Interviewer: What are the two sequences?

Designer: The target is an SS18 N-terminal domain-containing protein from Boreoeutheria, possibly just one domain of it: MLLLSPHLTTTELKAYLPSVLLLMDWLRGKVETIQRLLEENDQLIRCIVEYQNKGRANECIQCQLVLHRNLIYLATIADASPTSTSKAME

The starting design is an 83-residue minibinder: SEQLKRDTEENIAGFKKDKAKNDEHMDIVANDMLPSSSSKDFYALMEKVDAGLARTTSLLQQMLVAVKAGDAKRILELAPALA

Structure prediction before any mutation:
């Protein structure tokens, strides 16, 4: 089984496969986590609109604070890399 | 497994649809309900989320294709940490 250098041989590819699958699972889990947070943010948005329409200012503000915190968290995890650090700054 | 990879592709498609809905609702809050300084902060955060998600879903889709094809060169290009 010969591949051109610097390409992996079939044996070398099989050795890397468990690590590749773990990386792909991490990426998939990241997408699922973001999707759940976006669903929570959608509920918060609906609550903000409803509380404002009902004149319930304190509840509206609390929903806005949670929404802002969730957006900061989403921006942080959306930028995260499995190798960590700033390699994927773009 | 290969089943997990296919399920992941379906999740990405549904996720893009949900993200578009969220962006529309988020625009209502940012424009109509927040002070203009806070709305700039919300839009900046949304842009960071959009950019990170685009990178993440793009990488995941390209890796799924490369692994399915057994393309070792492409796998190394997409995930240099494996080298």
């Amino acid at each position: 089984m010969l591949l051109l250098s610097p390409h992996l041989t079939t044996t070398e590819l099989k050795a890397y496969l468990p690590s590749v699958l773990l990386l792909m699972d991490w990426l998939r889990g990241k997408v699922e986590t973001i999707q759940r947070l976006l669903e929570e943010n959608d509920q918060l948005i609906r609550c903000i609109v409803e509380y404002q329409n009902k004149g319930r200012a304190n509840e509206c503000i609390q929903c806005q604070l949670v929404l802002h915190r969730n957006l900061i968290y989403l921006a942080t995890i959306a930028d995260a890399s499995p190798t960590s650090t700033s390699k994927a700054m773009e | 497994s290969e089943q997990l990879k296919r399920d992941t592709e379906e999740n990405i498609a549904g996720f893009k649809k949900d993200k578009a809905k969220n962006d529309e609702h988020m625009d209502i809050v940012a424009n109509d309900m927040l002070p203009s300084s806070s709305s700039k902060d919300f839009y900046a955060l949304m842009e960071k989320v959009d950019a990170g998600l685009a990178r993440t879903t793009s990488l995941l889709q390209q890796m799924l294709v490369a692994v399915k094809a057994g393309d070792a060169k492409r796998i190394l290009e997409l995930a240099p940490a494996l080298a």

Interviewer: And the site?

Designer: It is mostly helical, with leucines, isoleucines and valines among polar and charged residues. The starting binder, our first baseline, has no reliable placement there. Every structure and outcome here is a computed prediction, with no laboratory measurement behind it.

Interviewer: What do the binder replacements L4E and N22K do?

Designer: They are expected to hurt. Both add charge to helix 1, but neither version docks convincingly, so contacts cannot explain why.

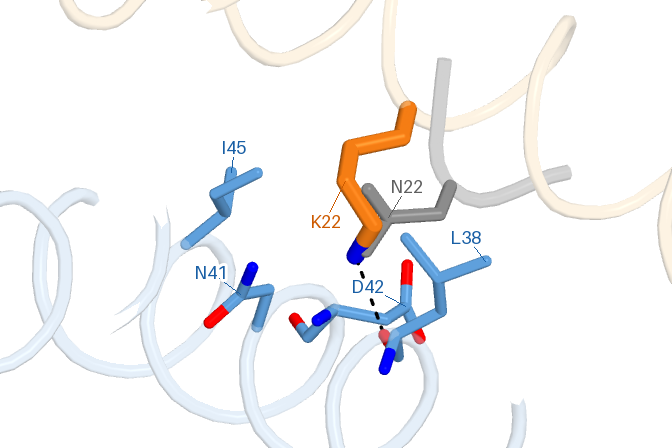
N22K is shown near target L38, N41, D42 and I45, with the old side chain gray, the new one orange and target residues blue. The close-ups each come from a single predicted structure, whose polar contacts are dashed; the description keeps to bonds found in a majority of the models.

Interviewer: How about N22D with L76V?

Designer: That design is inferior by the score. Helix 1 gains an acid and helix 3 a shorter side chain, again without a dependable pose to interpret.

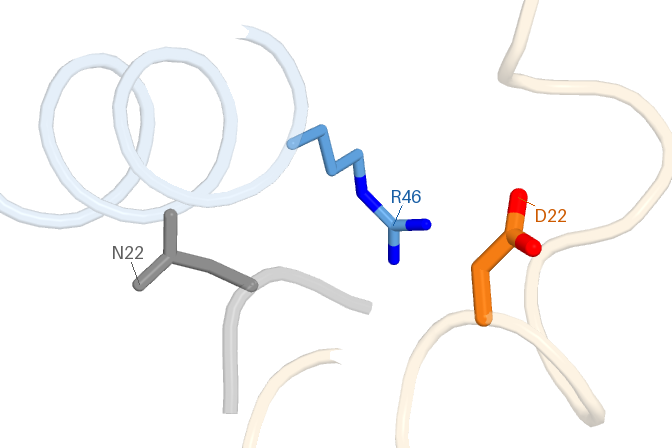
N22D is shown near target R46, with the old binder laid onto the new pose.

Interviewer: And Q3E with A72K?

Designer: These are expected to help, and both enter the baseline. A credible pose appears. In helix 3, K72 forms a salt bridge with target E12, packs against target L8, E12 and Y16, and shares a backbone hydrogen bond with target P6. Lysine suits such a spot, having a greasy stem and a charged tip. Binder E3, in helix 1, makes no consistent contact, though its contribution cannot be separated out.

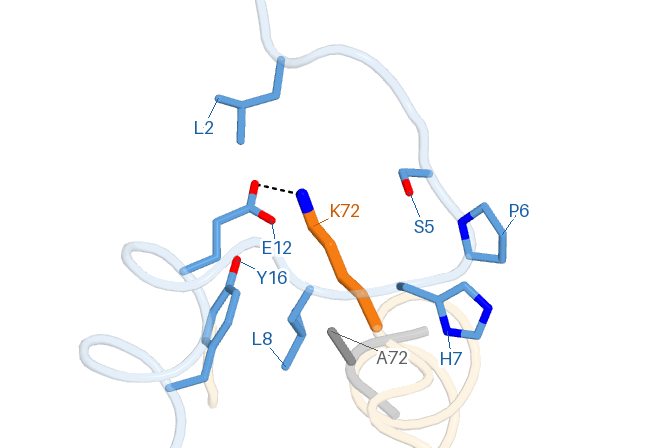
A72K is shown with target P6, L8, E12 and Y16.

Interviewer: What happens with G52V and L53M in helix 2?

Designer: They are expected to hurt badly. Binder G52 grazes target A78 and binder L53 rests on target I34 in the baseline, but now the pose is uncertain. Either replacement could disturb that fit.

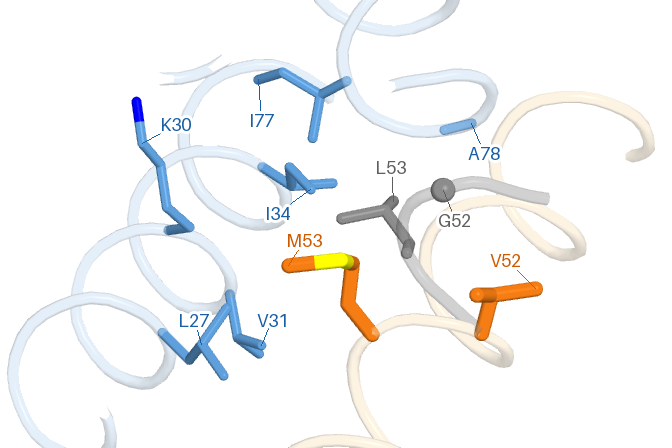
G52V and L53M are shown with target K30, I34 and A78.

Interviewer: What about F15E and A69N?

Designer: By the score, this design is far inferior, and its docking is unreliable. F15, in helix 1, had covered target V31, I34, Q35 and L38, while A69, in helix 2, only brushed target H7. A charge on that largely nonpolar patch is the likelier, though unproven, cause.

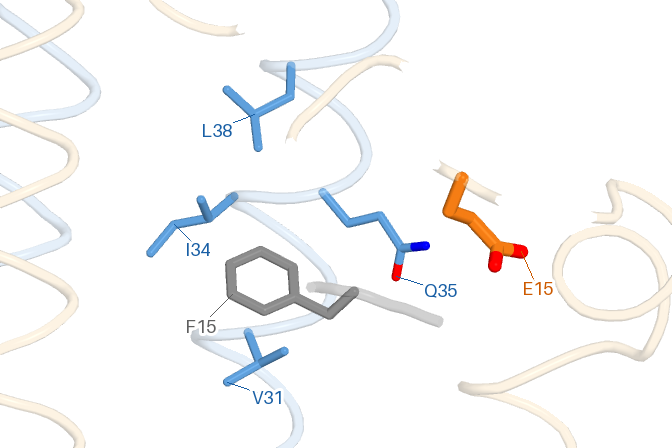
F15E is shown on the earlier design's pose, with target V31, I34, Q35 and L38.

Interviewer: How do D18Y and M46L fare?

Designer: Expect them to hurt considerably. In the baseline, helix 1's D18 hydrogen-bonds to target Q35 despite sitting near the like-charged target E39, and helix 2's M46 lies against target L71. With a ring and a branched chain in their places, no clear pose remains.

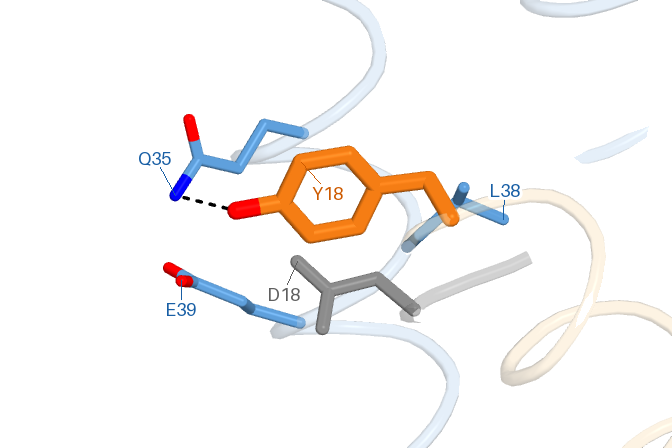
D18Y is shown with target Q35, L38 and E39.

Interviewer: And G14A with L45V?

Designer: The result is much inferior by the score, with no settled placement. G14, in helix 1, had skimmed target Q35, and L45, in helix 2, had packed against target L71 and I72. Valine may fall short of those nonpolar partners, or alanine may crowd its neighbours.

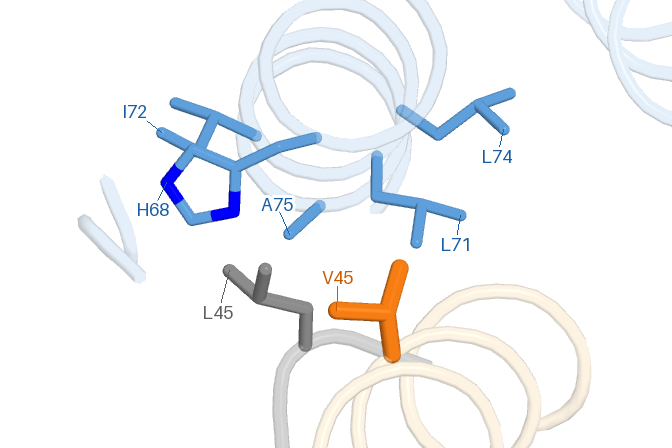
L45V is shown with target L71 and I72.

Interviewer: What comes of N22H and G52W?

Designer: They are expected to hurt. Binder N22 had leaned on target L38 and hydrogen-bonded to its backbone, while binder G52 lay beside target A78. Both become rings and the docking turns doubtful, so I cannot divide the blame.

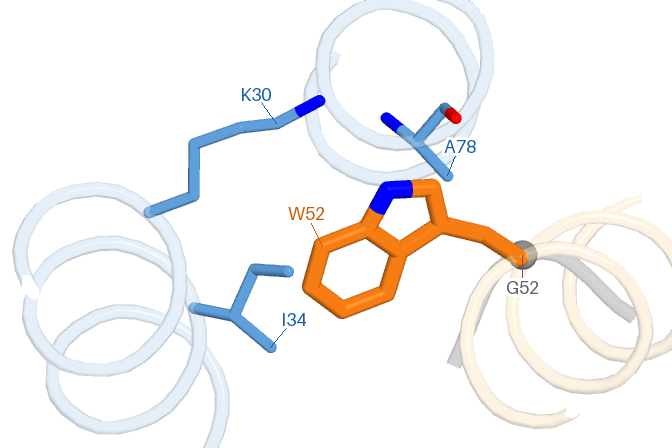
G52W is shown with target K30, I34 and A78.

Interviewer: How about D18T and L60Y?

Designer: The score is essentially level, so the baseline stays. Binder T18 keeps the hydrogen bond to target Q35, packs against it, and removes the like charge near target E39. In helix 2, Y60 extends leucine's contact with target L27 to M24 and R28. The backbone hydrogen bond between binder G70 and target L8 disappears, possibly offsetting those gains.

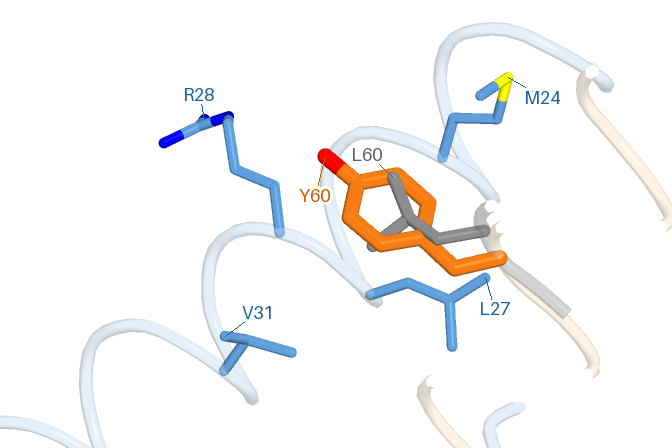
L60Y is shown with target M24, L27 and R28.

Interviewer: What about V29T and F42S?

Designer: This pair is expected to hurt severely, and the pose loses definition. V29, in helix 1, had met target I45, and F42, in helix 2, had spanned target L67, H68 and L71. Both replacements bring hydroxyls to nonpolar contacts, and serine also gives up the ring's bulk, which plausibly explains the drop.

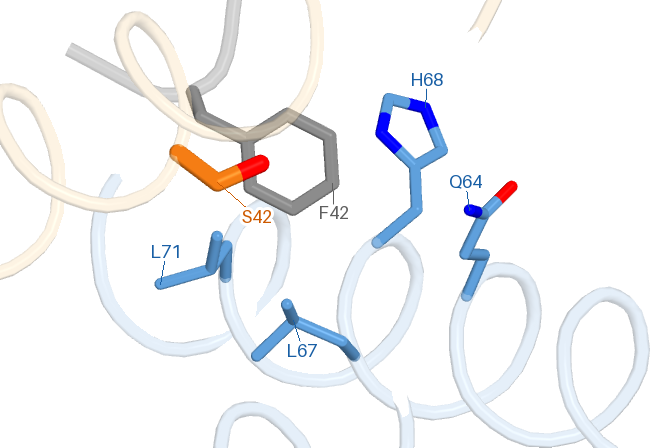
F42S is shown with target Q64, L67, H68 and L71.

Interviewer: And G70Q with L76M?

Designer: They are expected to make little difference and are not kept. Loop residue Q70 retains glycine's hydrogen bond to target L8, which uses only backbone atoms, and binder M76 rests on target Y16 as leucine did. Binder L4 picks up target L21, while binder L82 lets go of target V20.

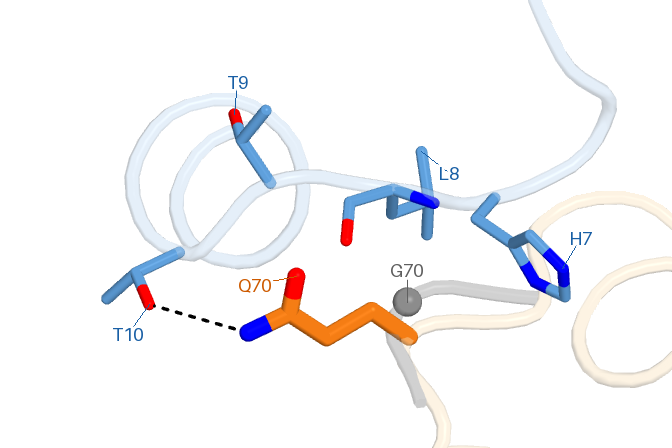
G70Q is shown with target H7, L8, T9 and T10.

Interviewer: What do D41Y and V49W do in helix 2?

Designer: They leave the design far inferior by the score, without a trustworthy pose. Binder D41 had hardly reached target H68, whereas binder V49 fitted against target L74 and A75. Tryptophan may be too large there, although tyrosine could contribute.

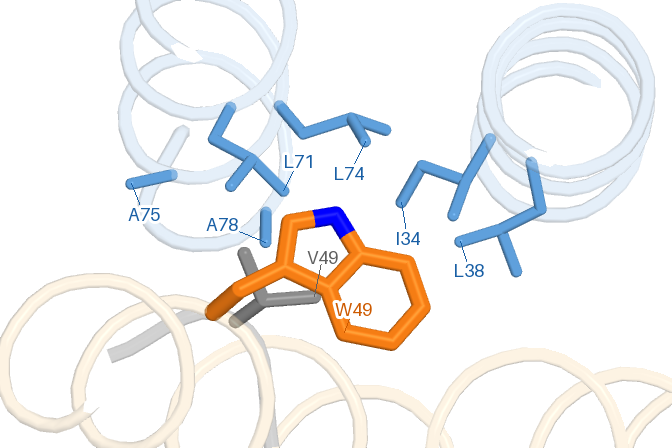
V49W is shown on the earlier design's pose, with target L71, L74 and A75.

Interviewer: How do H25L and A81S fare?

Designer: They are expected to help greatly, and both join the baseline. In helix 1, H25 had hydrogen-bonded to target D42 and touched target I45. Leucine gives up that bond but nestles against target L38, N41, D42 and I45, suggesting that nonpolar packing is worth more here. Binder position 81, in helix 3, merely trades a faint touch on target T83 for one on D79.

The pose also shifts. Binder E3 reaches target L21, and binder L4 reaches target L17 and V20. Binder F15 leaves target I34 and Q35, and binder K19 leaves target L38. Leucine looks the likelier driver, but it is never tested alone.

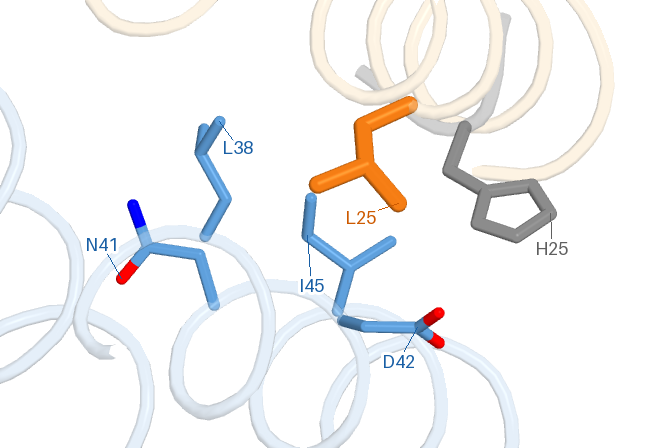
H25L is shown with target L38, N41, D42 and I45.

Interviewer: What about L25A with G52Y?

Designer: That design is inferior by a wide margin on the score, and its placement is unclear. Alanine probably cannot fill leucine's space between target L38 and I45. However, tyrosine also adds bulk where binder G52 skirted target A78, D79 and A80.

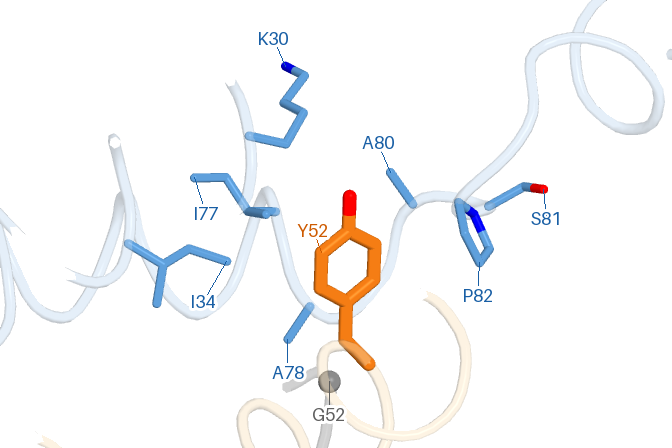
G52Y is shown with target I34, A78 and A80.

Interviewer: And D32K with G52R?

Designer: By the score it is about even, so the baseline stands. In helix 1, K32 lies on target V49 as aspartate did, despite the reversed charge. Binder R52 turns glycine's light touch into packing on target A78 and D79, so this position can take a long, flexible side chain. Meanwhile, binder D7 ends up near the like-charged target D25.

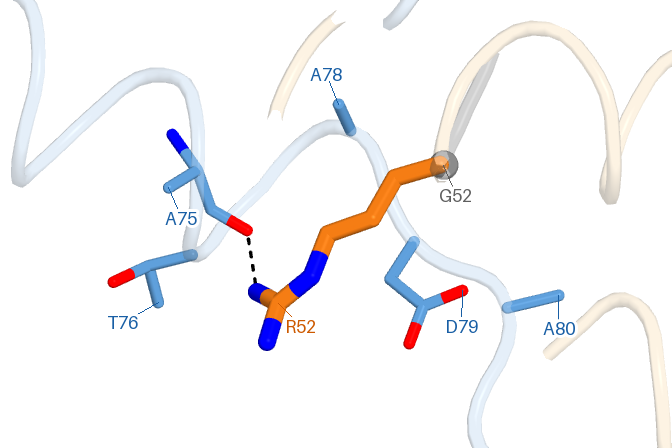
G52R is shown with target A78, D79 and A80.

Interviewer: How about D7I and S81H?

Designer: They are expected neither to help nor to hurt appreciably, and are left out. In helix 1, I7 packs on target M24 just as aspartate did. Binder H81 swaps a slight contact with target D79 for a backbone hydrogen bond with the target's own S81, and binder T56 bonds to the backbone of target A78. The added bonds bring no evident gain.

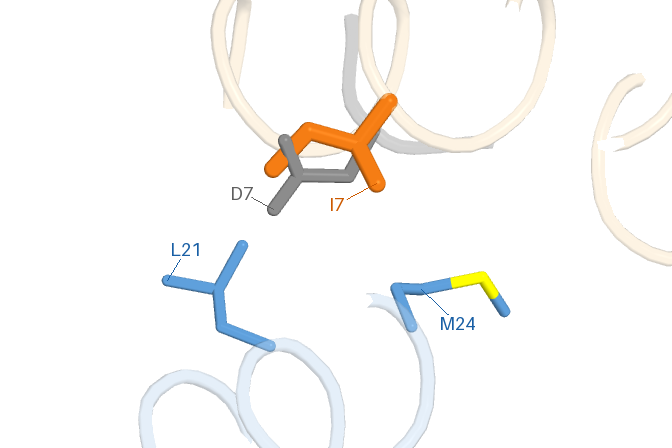
D7I is shown with target L21 and M24.

Interviewer: What happens with D18R and V49A?

Designer: They are expected to hurt substantially. Binder D18 had packed against target I34, Q35 and L38, but arginine only brushes target E39, despite their opposite charges. Binder A49 keeps target L74 and loses A75. As the pose shifts, binder F15 gains target L38 and binder M26 gains target I45 and L67, but binder E3 and L4 lose their contacts with target L21 and with L17 and V20, respectively. Poorer fit at either replaced position could be responsible.

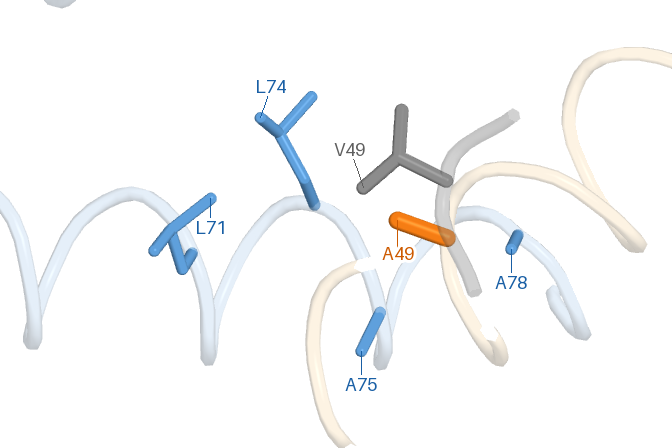
V49A is shown with target L71, L74, A75 and A78.

Interviewer: Which design is best overall?

Designer: The one carrying Q3E, H25L, A72K and A81S, which is far superior to the start by the score and has a confidently predicted interface: SEELKRDTEENIAGFKKDKAKNDELMDIVANDMLPSSSSKDFYALMEKVDAGLARTTSLLQQMLVAVKAGDKKRILELAPSLA

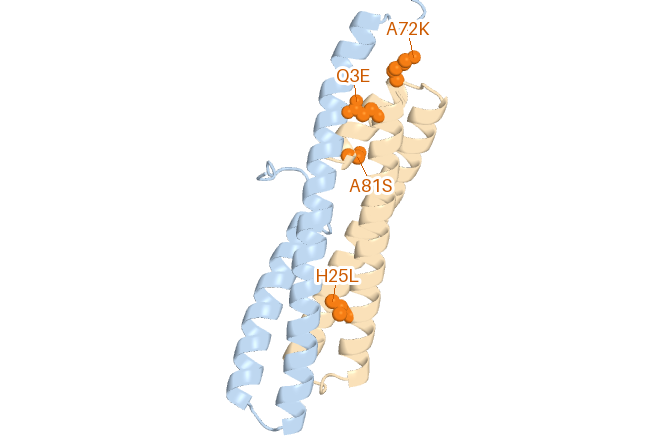
The final complex is shown with the target pale blue, the binder pale orange and side chains differing from the start as orange spheres.

Interviewer: So what does this target want from a binder?

Designer: The predictions favor broad nonpolar packing from all three helices. In helix 1, L4 covers target L17, V20 and L21, F15 covers target L27 and V31, L25 sits between target L38 and I45, and V29 meets target I45. In helix 2, aromatic F42 and aliphatic L45 and M46 gather around target L71, while compact V49 fits target L74 and A75. In helix 3, K72, I75 and a leucine or methionine at 76 lie on target Y16. Salt bridges complete the interface, joining binder E10, K21 and R55 to target R28, D42 and D79, respectively.

Binder position 18 appears to suit a small polar side chain, whereas 7, 32, 60, 70 and 81 tolerate some variation. Because replacements come in pairs, the cautions are inferences. The predictions favor avoiding polar or shortened side chains at the nonpolar contacts, bulk at binder 18 and 49, and rings at binder 52.